# A minibinder against a Microbacteriaceae NlpC/P60 family protein

The starting design is a 63-residue minibinder that lays a four-stranded sheet across a helix of its target, an NlpC/P60 family protein from Microbacteriaceae. Every structure and outcome here is a model's prediction, not an experimental result.

Target: MALQLFSTDRPAARAAIVATALSYLGTPYVLGGASHSGIDCSGLTMVAYAAAGVSLAHYVPTQDAAGTPISAAAARPGDLVVFDDEDHVGIYMGNGQVLHAPTEGRDVELDSLSTWSGIAYHFTRLI

Starting design: REIDVYYDPSDEDVEEAARRVLSKFPGKKVRALAFYDPEDNSIYFVLVDDDGNPYIYRERRRR

In silico complex, binder last:
Amino acid sequence: MALQLFSTDRPAARAAIVATALSYLGTPYVLGGASHSGIDCSGLTMVAYAAAGVSLAHYVPTQDAAGTPISAAAARPGDLVVFDDEDHVGIYMGNGQVLHAPTEGRDVELDSLSTWSGIAYHFTRLI
Amino acid sequence: REIDVYYDPSDEDVEEAARRVLSKFPGKKVRALAFYDPEDNSIYFVLVDDDGNPYIYRERRRR
Repeated sequence: MALQLFSTDRPAARAAIVATALSYLGTPYVLGGASHSGIDCSGLTMVAYAAAGVSLAHYVPTQDAAGTPISAAAARPGDLVVFDDEDHVGIYMGNGQVLHAPTEGRDVELDSLSTWSGIAYHFTRLI
Repeated sequence: REIDVYYDPSDEDVEEAARRVLSKFPGKKVRALAFYDPEDNSIYFVLVDDDGNPYIYRERRRR
């Protein structure tokens, strides 16, 4: 499903996505979760985008397919970072940083993409 | 309070801008992100306080 946002205030929507995602820092990872009591990687992107009125499926390949590929040079805070053949997703926070729900036993964290060297990832723009 | 501020290009001191905004949250811990969006030529400053409340501030760059 391709989502279209007909807002003349796209930068404000992007800021709302980023702000909402940051409010999940420290939330424990729970597979299938989408709340402050527990959340998984695609759940985080889903709840963040809902703050801008964008409805995403709770499934990384569908989220990735809904957007447009973006080069690393053009990536902006709010864009998706999709890892390793759509196995994992986070929200780009600018300056080489990604916010994501990593895996069972860990919490939502802000991480440097430089620590992912040797792992393929790409950027996908939804708005 | 220490701030993680992710800064995209500006002539302004990121720490000075962050301190100005943080003065609105005395005695609170906040996390902050600042970024420039060329689409509206604005700097967005995004904060989340200890209670999880998000705040967004926007400043149009003069250029």

The binder's Tyr44, Val46, Val48 and Ile56 cover the alanine-rich target helix between Pro11 and Ser23. Its Tyr6, Arg31, Leu33 and Phe35 reach the neighbouring surface, and its Glu39 forms a salt bridge with target Arg10. All mutations are in the binder, and each mutant is compared with the working design, the best one so far.

## The sheet and its acidic loop

In this model, p.Tyr6Phe, p.Glu39Arg and p.Tyr44Gly together appear to leave the binder far worse at binding. The mutant cannot be placed reliably. Arg39 would bring positive charge toward target Arg10, and Gly44 has no ring to cover target Pro11, Ala12 and Ala15. Either could hurt, as could the lost hydroxyl at position 6.

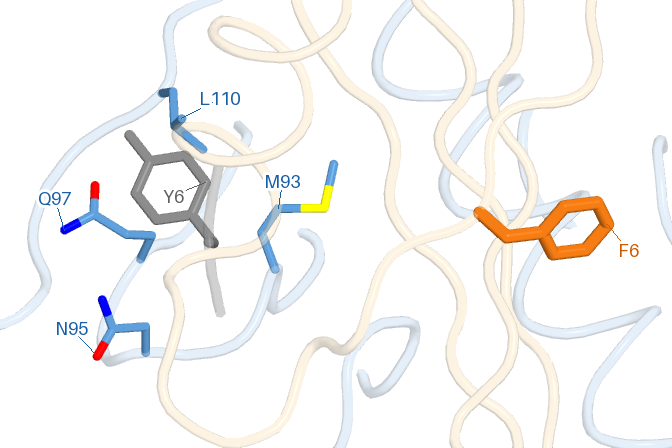
The p.Tyr6Phe site overlaid on the earlier pose near target Asn95, Gln97 and Leu110, with the old side chain gray, the new one orange and target residues blue. Dashes in these pictures mark polar contacts in a single prediction; a bond that most other predictions lack is treated as absent in the text.

The p.Tyr6Asn plus p.Arg31Ile mutant should bind less tightly than the working design. Tyr6 on strand 1 lies against target Asn95, Gln97 and Leu110, a surface that the smaller, polar asparagine probably covers poorly. Arg31 on strand 2 touches target Leu25, but the mutant's pose is too uncertain to show what isoleucine does there.

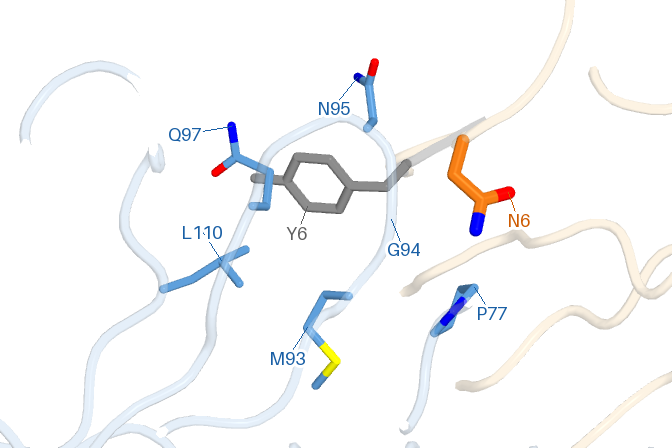
The p.Tyr6Asn site overlaid on the earlier pose, with target Asn95, Gln97 and Leu110.

With p.Tyr6Asn, p.Arg31Met and p.Ile56Phe in place, the target is predicted to be engaged less well. No dependable pose emerges. Asn6 is shared with the previous mutant, and a phenyl ring may fit awkwardly where Ile56 meets target Ala15, Ala16 and Ala19.

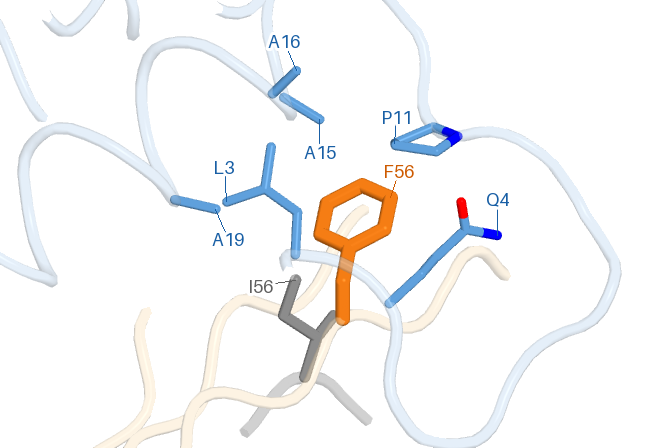
A close-up of p.Ile56Phe with target Ala15, Ala16 and Ala19.

With p.Phe35Leu and p.Ile56Glu, modelled binding is much weaker, and the docking is unresolved. Leucine shrinks the side chain that meets target Ala15 and Pro77, while glutamate would put a charge against alanines that cannot compensate it. Both are plausible costs.

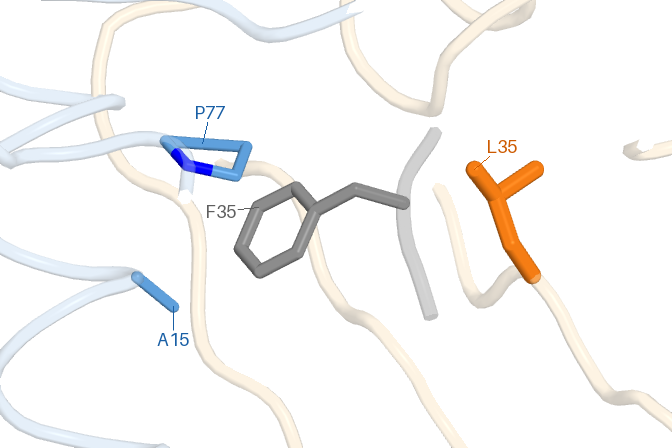
The p.Phe35Leu site overlaid on the earlier pose, with target Ala15 and Pro77.

For p.Arg31Gly, the predicted binding outlook is strongly negative. This mutation alone leaves the model unsure where the binder sits. Glycine has no side chain to offer target Leu25, and its flexibility may also loosen strand 2.

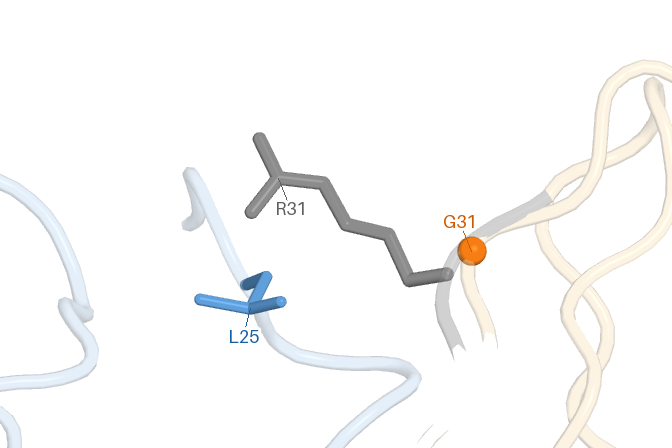
The p.Arg31Gly site overlaid on the earlier pose, with target Leu25.

In this model, p.Tyr6Phe with p.Glu39Gln appears to make a poorer binder. The pose is again uncertain. Glutamine keeps roughly the shape of Glu39 but cannot form its salt bridge to target Arg10. That suggests the charge matters, although Tyr6 loses its hydroxyl at the same time.

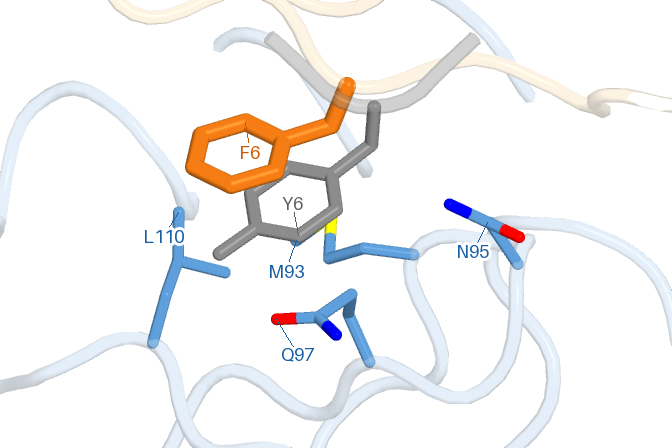
A close-up of p.Tyr6Phe with target Met93, Asn95, Gln97 and Leu110.

## Strands 2 and 3

The p.Phe35Val plus p.Tyr44Leu mutant should bind far less tightly, and it finds no convincing placement. Both original rings touch target Ala15, with Phe35 also reaching target Pro77 and Tyr44 target Pro11. Smaller aliphatic groups probably cannot replace these broad faces against proline.

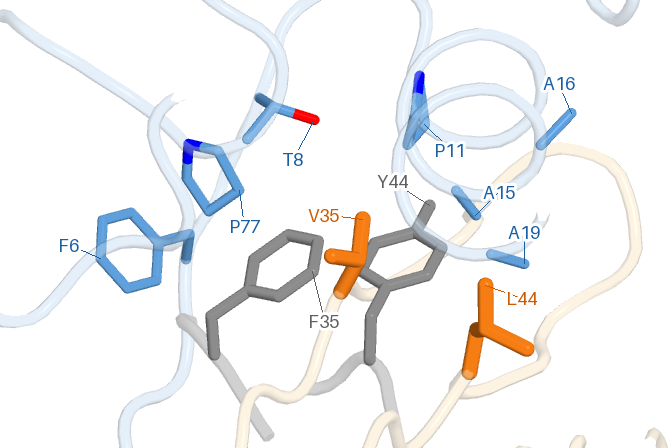
A close-up of p.Tyr44Leu and p.Phe35Val with target Pro11, Ala15 and Pro77.

With p.Val46Phe, the target is expected to be engaged much less well. Val46 sits against target Val18 and Ala19 in the middle of the interface. The mutant has no reliable pose, but a likely explanation is that the large ring props the sheet away from the helix.

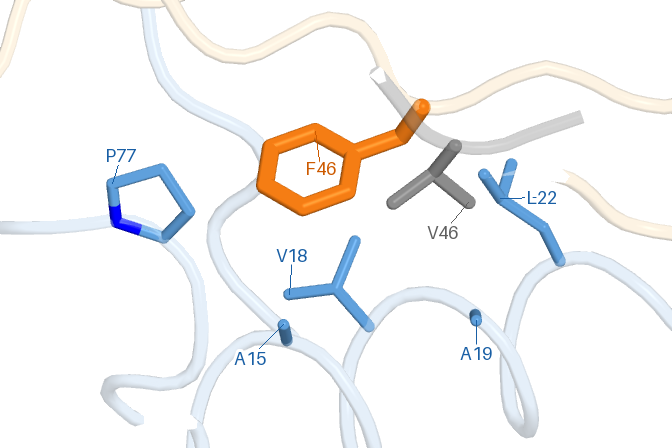
A close-up of p.Val46Phe with target Ala15, Val18, Ala19 and Leu22.

With p.Phe35Tyr, predicted binding is stronger, and this becomes the working design. The ring stays on target Pro77 but leaves target Ala15, while binder Tyr44 loses touch with target Ala12. No hydrogen bond appears for the new hydroxyl, so these contacts do not explain the gain.

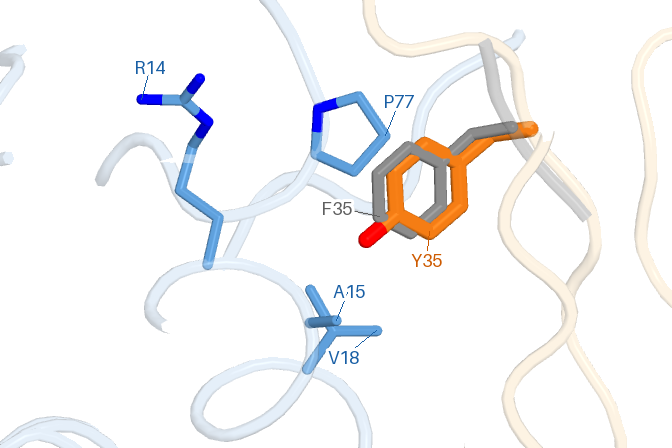
A close-up of p.Phe35Tyr with target Arg14, Ala15, Val18 and Pro77.

For p.Leu33Ala with p.Tyr35Leu, the computed outlook is strongly negative, with no settled pose. Leu33 contacts target Met93 and Tyr35 contacts target Pro77. Trimming both probably hollows out the hydrophobic face of strand 2.

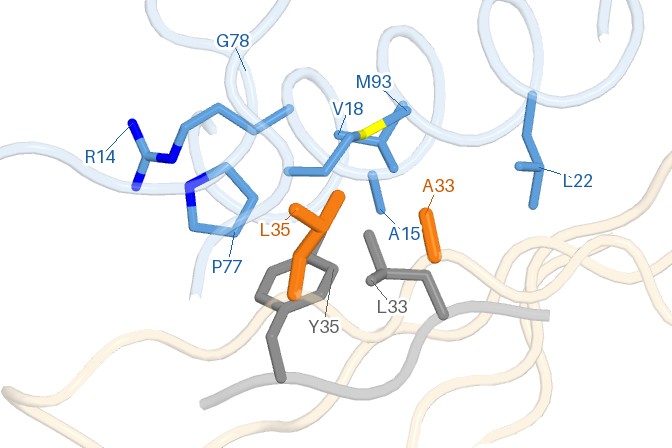
The p.Tyr35Leu and p.Leu33Ala sites overlaid on the earlier pose, with target Pro77 and Met93.

## The rim of the interface

In this model, p.Tyr7Val and p.Glu39Tyr appear to weaken binding. In the working design, Glu39 forms salt bridges with target Arg10, Arg14 and Arg76. Tyr39 still touches target Arg10 and Pro11 but has no charge to pair, and binder Asp37 loses its bridge to target Arg14 too. The backbone hydrogen bond from loop position 7 to target Asn95 also disappears, so either site could be responsible.

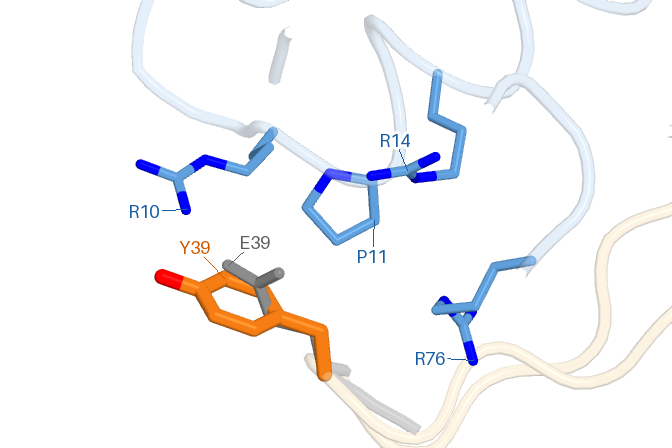
A close-up of p.Glu39Tyr with target Arg10, Pro11, Arg14 and Arg76.

The p.Gly52Arg plus p.Pro54Gln mutant should bind more tightly, and both mutations are kept. On strand 4, Gly52 only grazes target Ser23 and Pro54 only grazes target Ala19. Arg52 now reaches target His36, while Gln54 rests on target Ala19 and hydrogen-bonds to target Thr20. Binder Leu33 and Val48 also pick up target Val18 and Ala19, respectively. Longer polar side chains seem to suit this edge, though neither is tested alone.

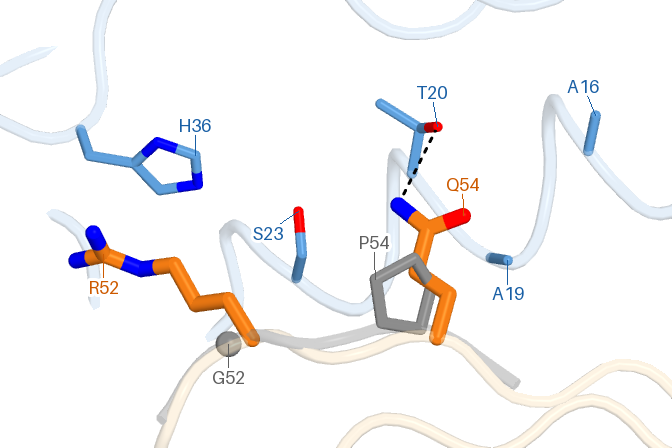
A close-up of p.Pro54Gln and p.Gly52Arg with target Ala19, Thr20, Ser23 and His36.

With p.Arg31Val and p.Asp51His, the target is predicted to be engaged better, and the pair carries forward. Valine keeps the contact with target Leu25 and, unlike glycine, favors a strand. Loop position 51 makes no lasting contact before or after. Binder Arg58 gains a salt bridge to target Asp9 while Leu33 loses target Val18, leaving the source of the gain unclear.

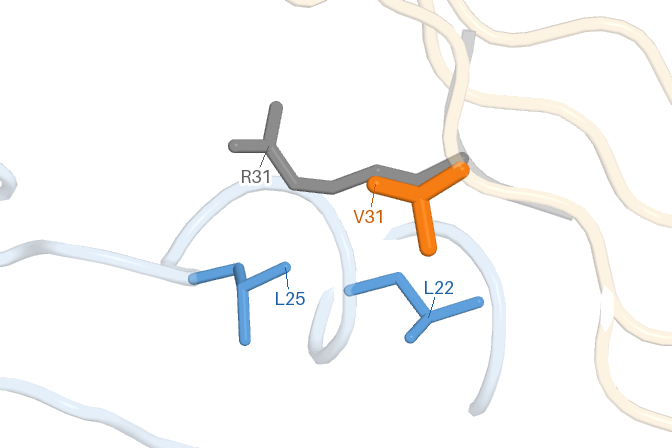
A close-up of p.Arg31Val with target Leu22 and Leu25.

## Aromatic positions and their neighbours

With p.Tyr6Phe and p.Tyr44Arg, modelled binding is much weaker, and the pose becomes unreliable. Tyr6 here contacts target Gln97 and Leu110. Arg44 would replace the ring on target Pro11 and Ala15 with a positive charge close to the target's arginines, a plausible but unisolated cause.

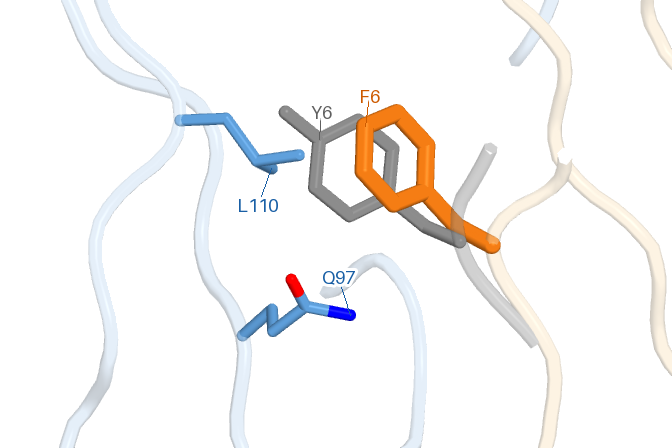
The p.Tyr6Phe site overlaid on the earlier pose, with target Gln97 and Leu110.

For p.Tyr6Leu with p.Asp37Tyr, the predicted outlook is negative. Leu6 keeps target Leu110 but loses target Gln97. Tyr37 touches target Pro11, Arg14 and Arg76, yet gives up the aspartate's salt bridge to Arg14. Binder Glu39 also loses that bridge and its packing against target Arg10 and Pro11. Added bulk appears a poor trade for charge pairing, even with binder Leu33 now reaching target Pro77.

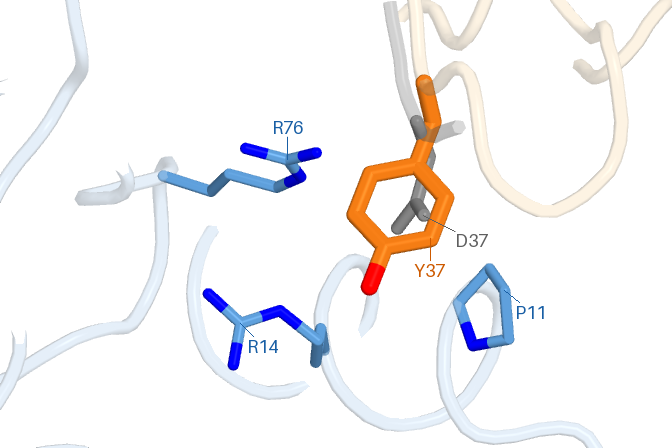
A close-up of p.Asp37Tyr with target Pro11, Arg14 and Arg76.

In this model, p.Tyr7Phe with p.Val48Lys appears to leave the binder worse at binding. Phe7 retains the backbone hydrogen bond to target Asn95. Val48 fits against target Ala19, Leu22 and Ser23, whereas lysine keeps only Ser23, so lost hydrophobic contact is the likelier cause.

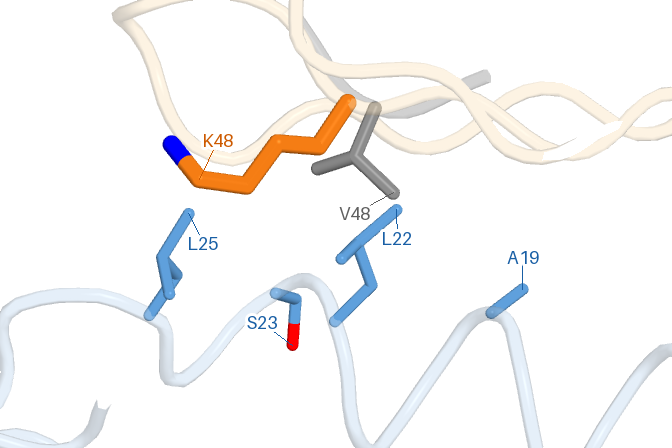
A close-up of p.Val48Lys with target Ala19, Leu22 and Ser23.

The p.Tyr35Phe reversion should bind far less tightly than the working design. Removing just the hydroxyl from the ring on target Pro77 leaves no trustworthy pose. Phenylalanine does dock in the starting design, so the size of the effect seems to depend on the surrounding sequence, but both direct comparisons favor tyrosine.

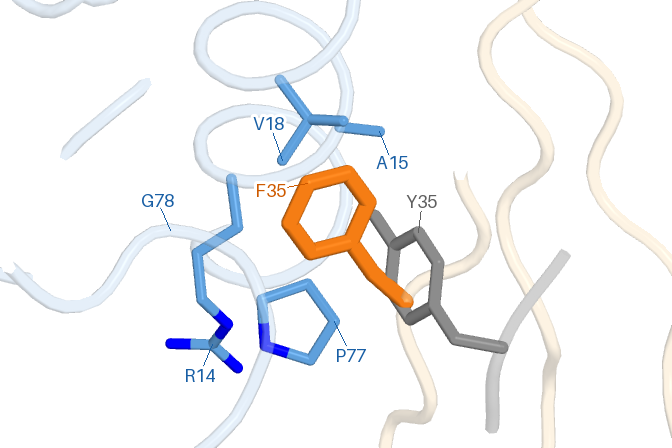
The p.Tyr35Phe site overlaid on the earlier pose, with target Arg14, Val18 and Pro77.

With p.Tyr44Phe and p.Arg52Leu, the target is expected to be engaged less well. Phe44 keeps target Pro11 and Ala15 and adds Ala12, Leu52 still meets target His36, and binder Asp40 is no longer near the like-charged target Asp9. The contacts look no worse and leave the decline unexplained.

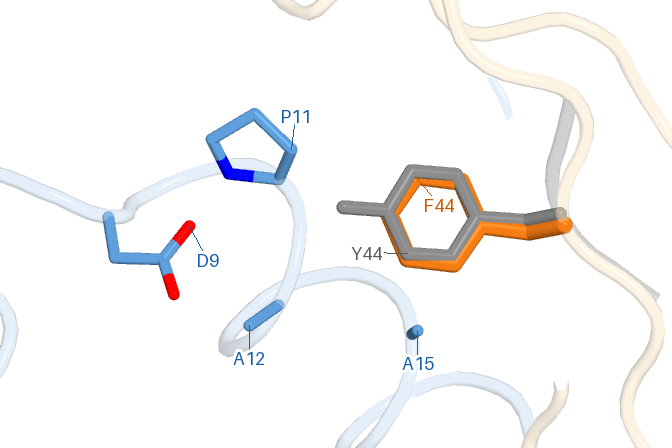
A close-up of p.Tyr44Phe with target Asp9, Pro11, Ala12 and Ala15.

With p.Asp4Arg, p.Phe45Ile and p.Leu47Val, predicted binding is stronger, and all three are kept. Arg4 on strand 1 brushes target Leu25, where aspartate makes no lasting contact. Positions 45 and 47 stay off the target, so their branched replacements may act by stabilizing strand 3. Binder Leu33 regains target Val18 and Arg58 loses its bridge to target Asp9. No one mutation can be credited.

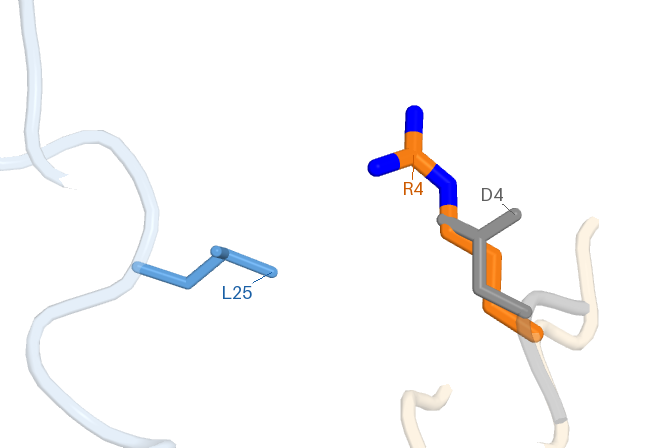
A close-up of p.Asp4Arg with target Leu25.

## What this target wants

The best design overall carries p.Asp4Arg, p.Arg31Val, p.Phe35Tyr, p.Phe45Ile, p.Leu47Val, p.Asp51His, p.Gly52Arg and p.Pro54Gln. It is predicted to bind far better than the start, with a confidently modelled interface.

Final design: REIRVYYDPSDEDVEEAARRVLSKFPGKKVVALAYYDPEDNSIYIVVVDDHRNQYIYRERRRR

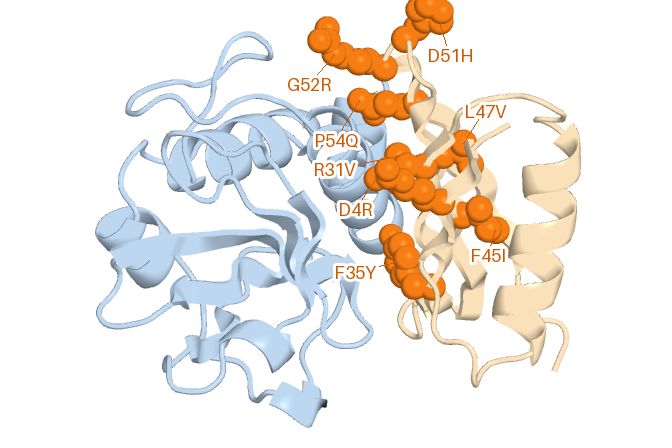
The whole final complex, with the target pale blue, the binder pale orange and side chains that differ from the start as orange spheres.

The predictions favor compact hydrophobic side chains over the target helix, namely binder Val46, Val48 and Ile56, with Val31 on target Leu25 and Leu33 on target Val18 and Met93. They favor tyrosine at binder position 35, against target Pro77. Tyr6 on target Leu110 and Tyr44 on target Pro11 and Ala15 also look worth keeping, though they are only ever mutated in combination.

At the edges, the predictions favor acidic Asp37 and Glu39 facing target Arg10 and Arg14, and the long polar pair Arg52 and Gln54 reaching target His36 and Ala19. The Gln54 hydrogen bond to target Thr20 does not persist in the final model.

The clearest things to avoid are glycine at binder position 31, a bulky ring at 46 and loss of the hydroxyl at 35. The combined mutants also argue against charges at 44, 48 or 56, and against removing the acids that face the target's arginines.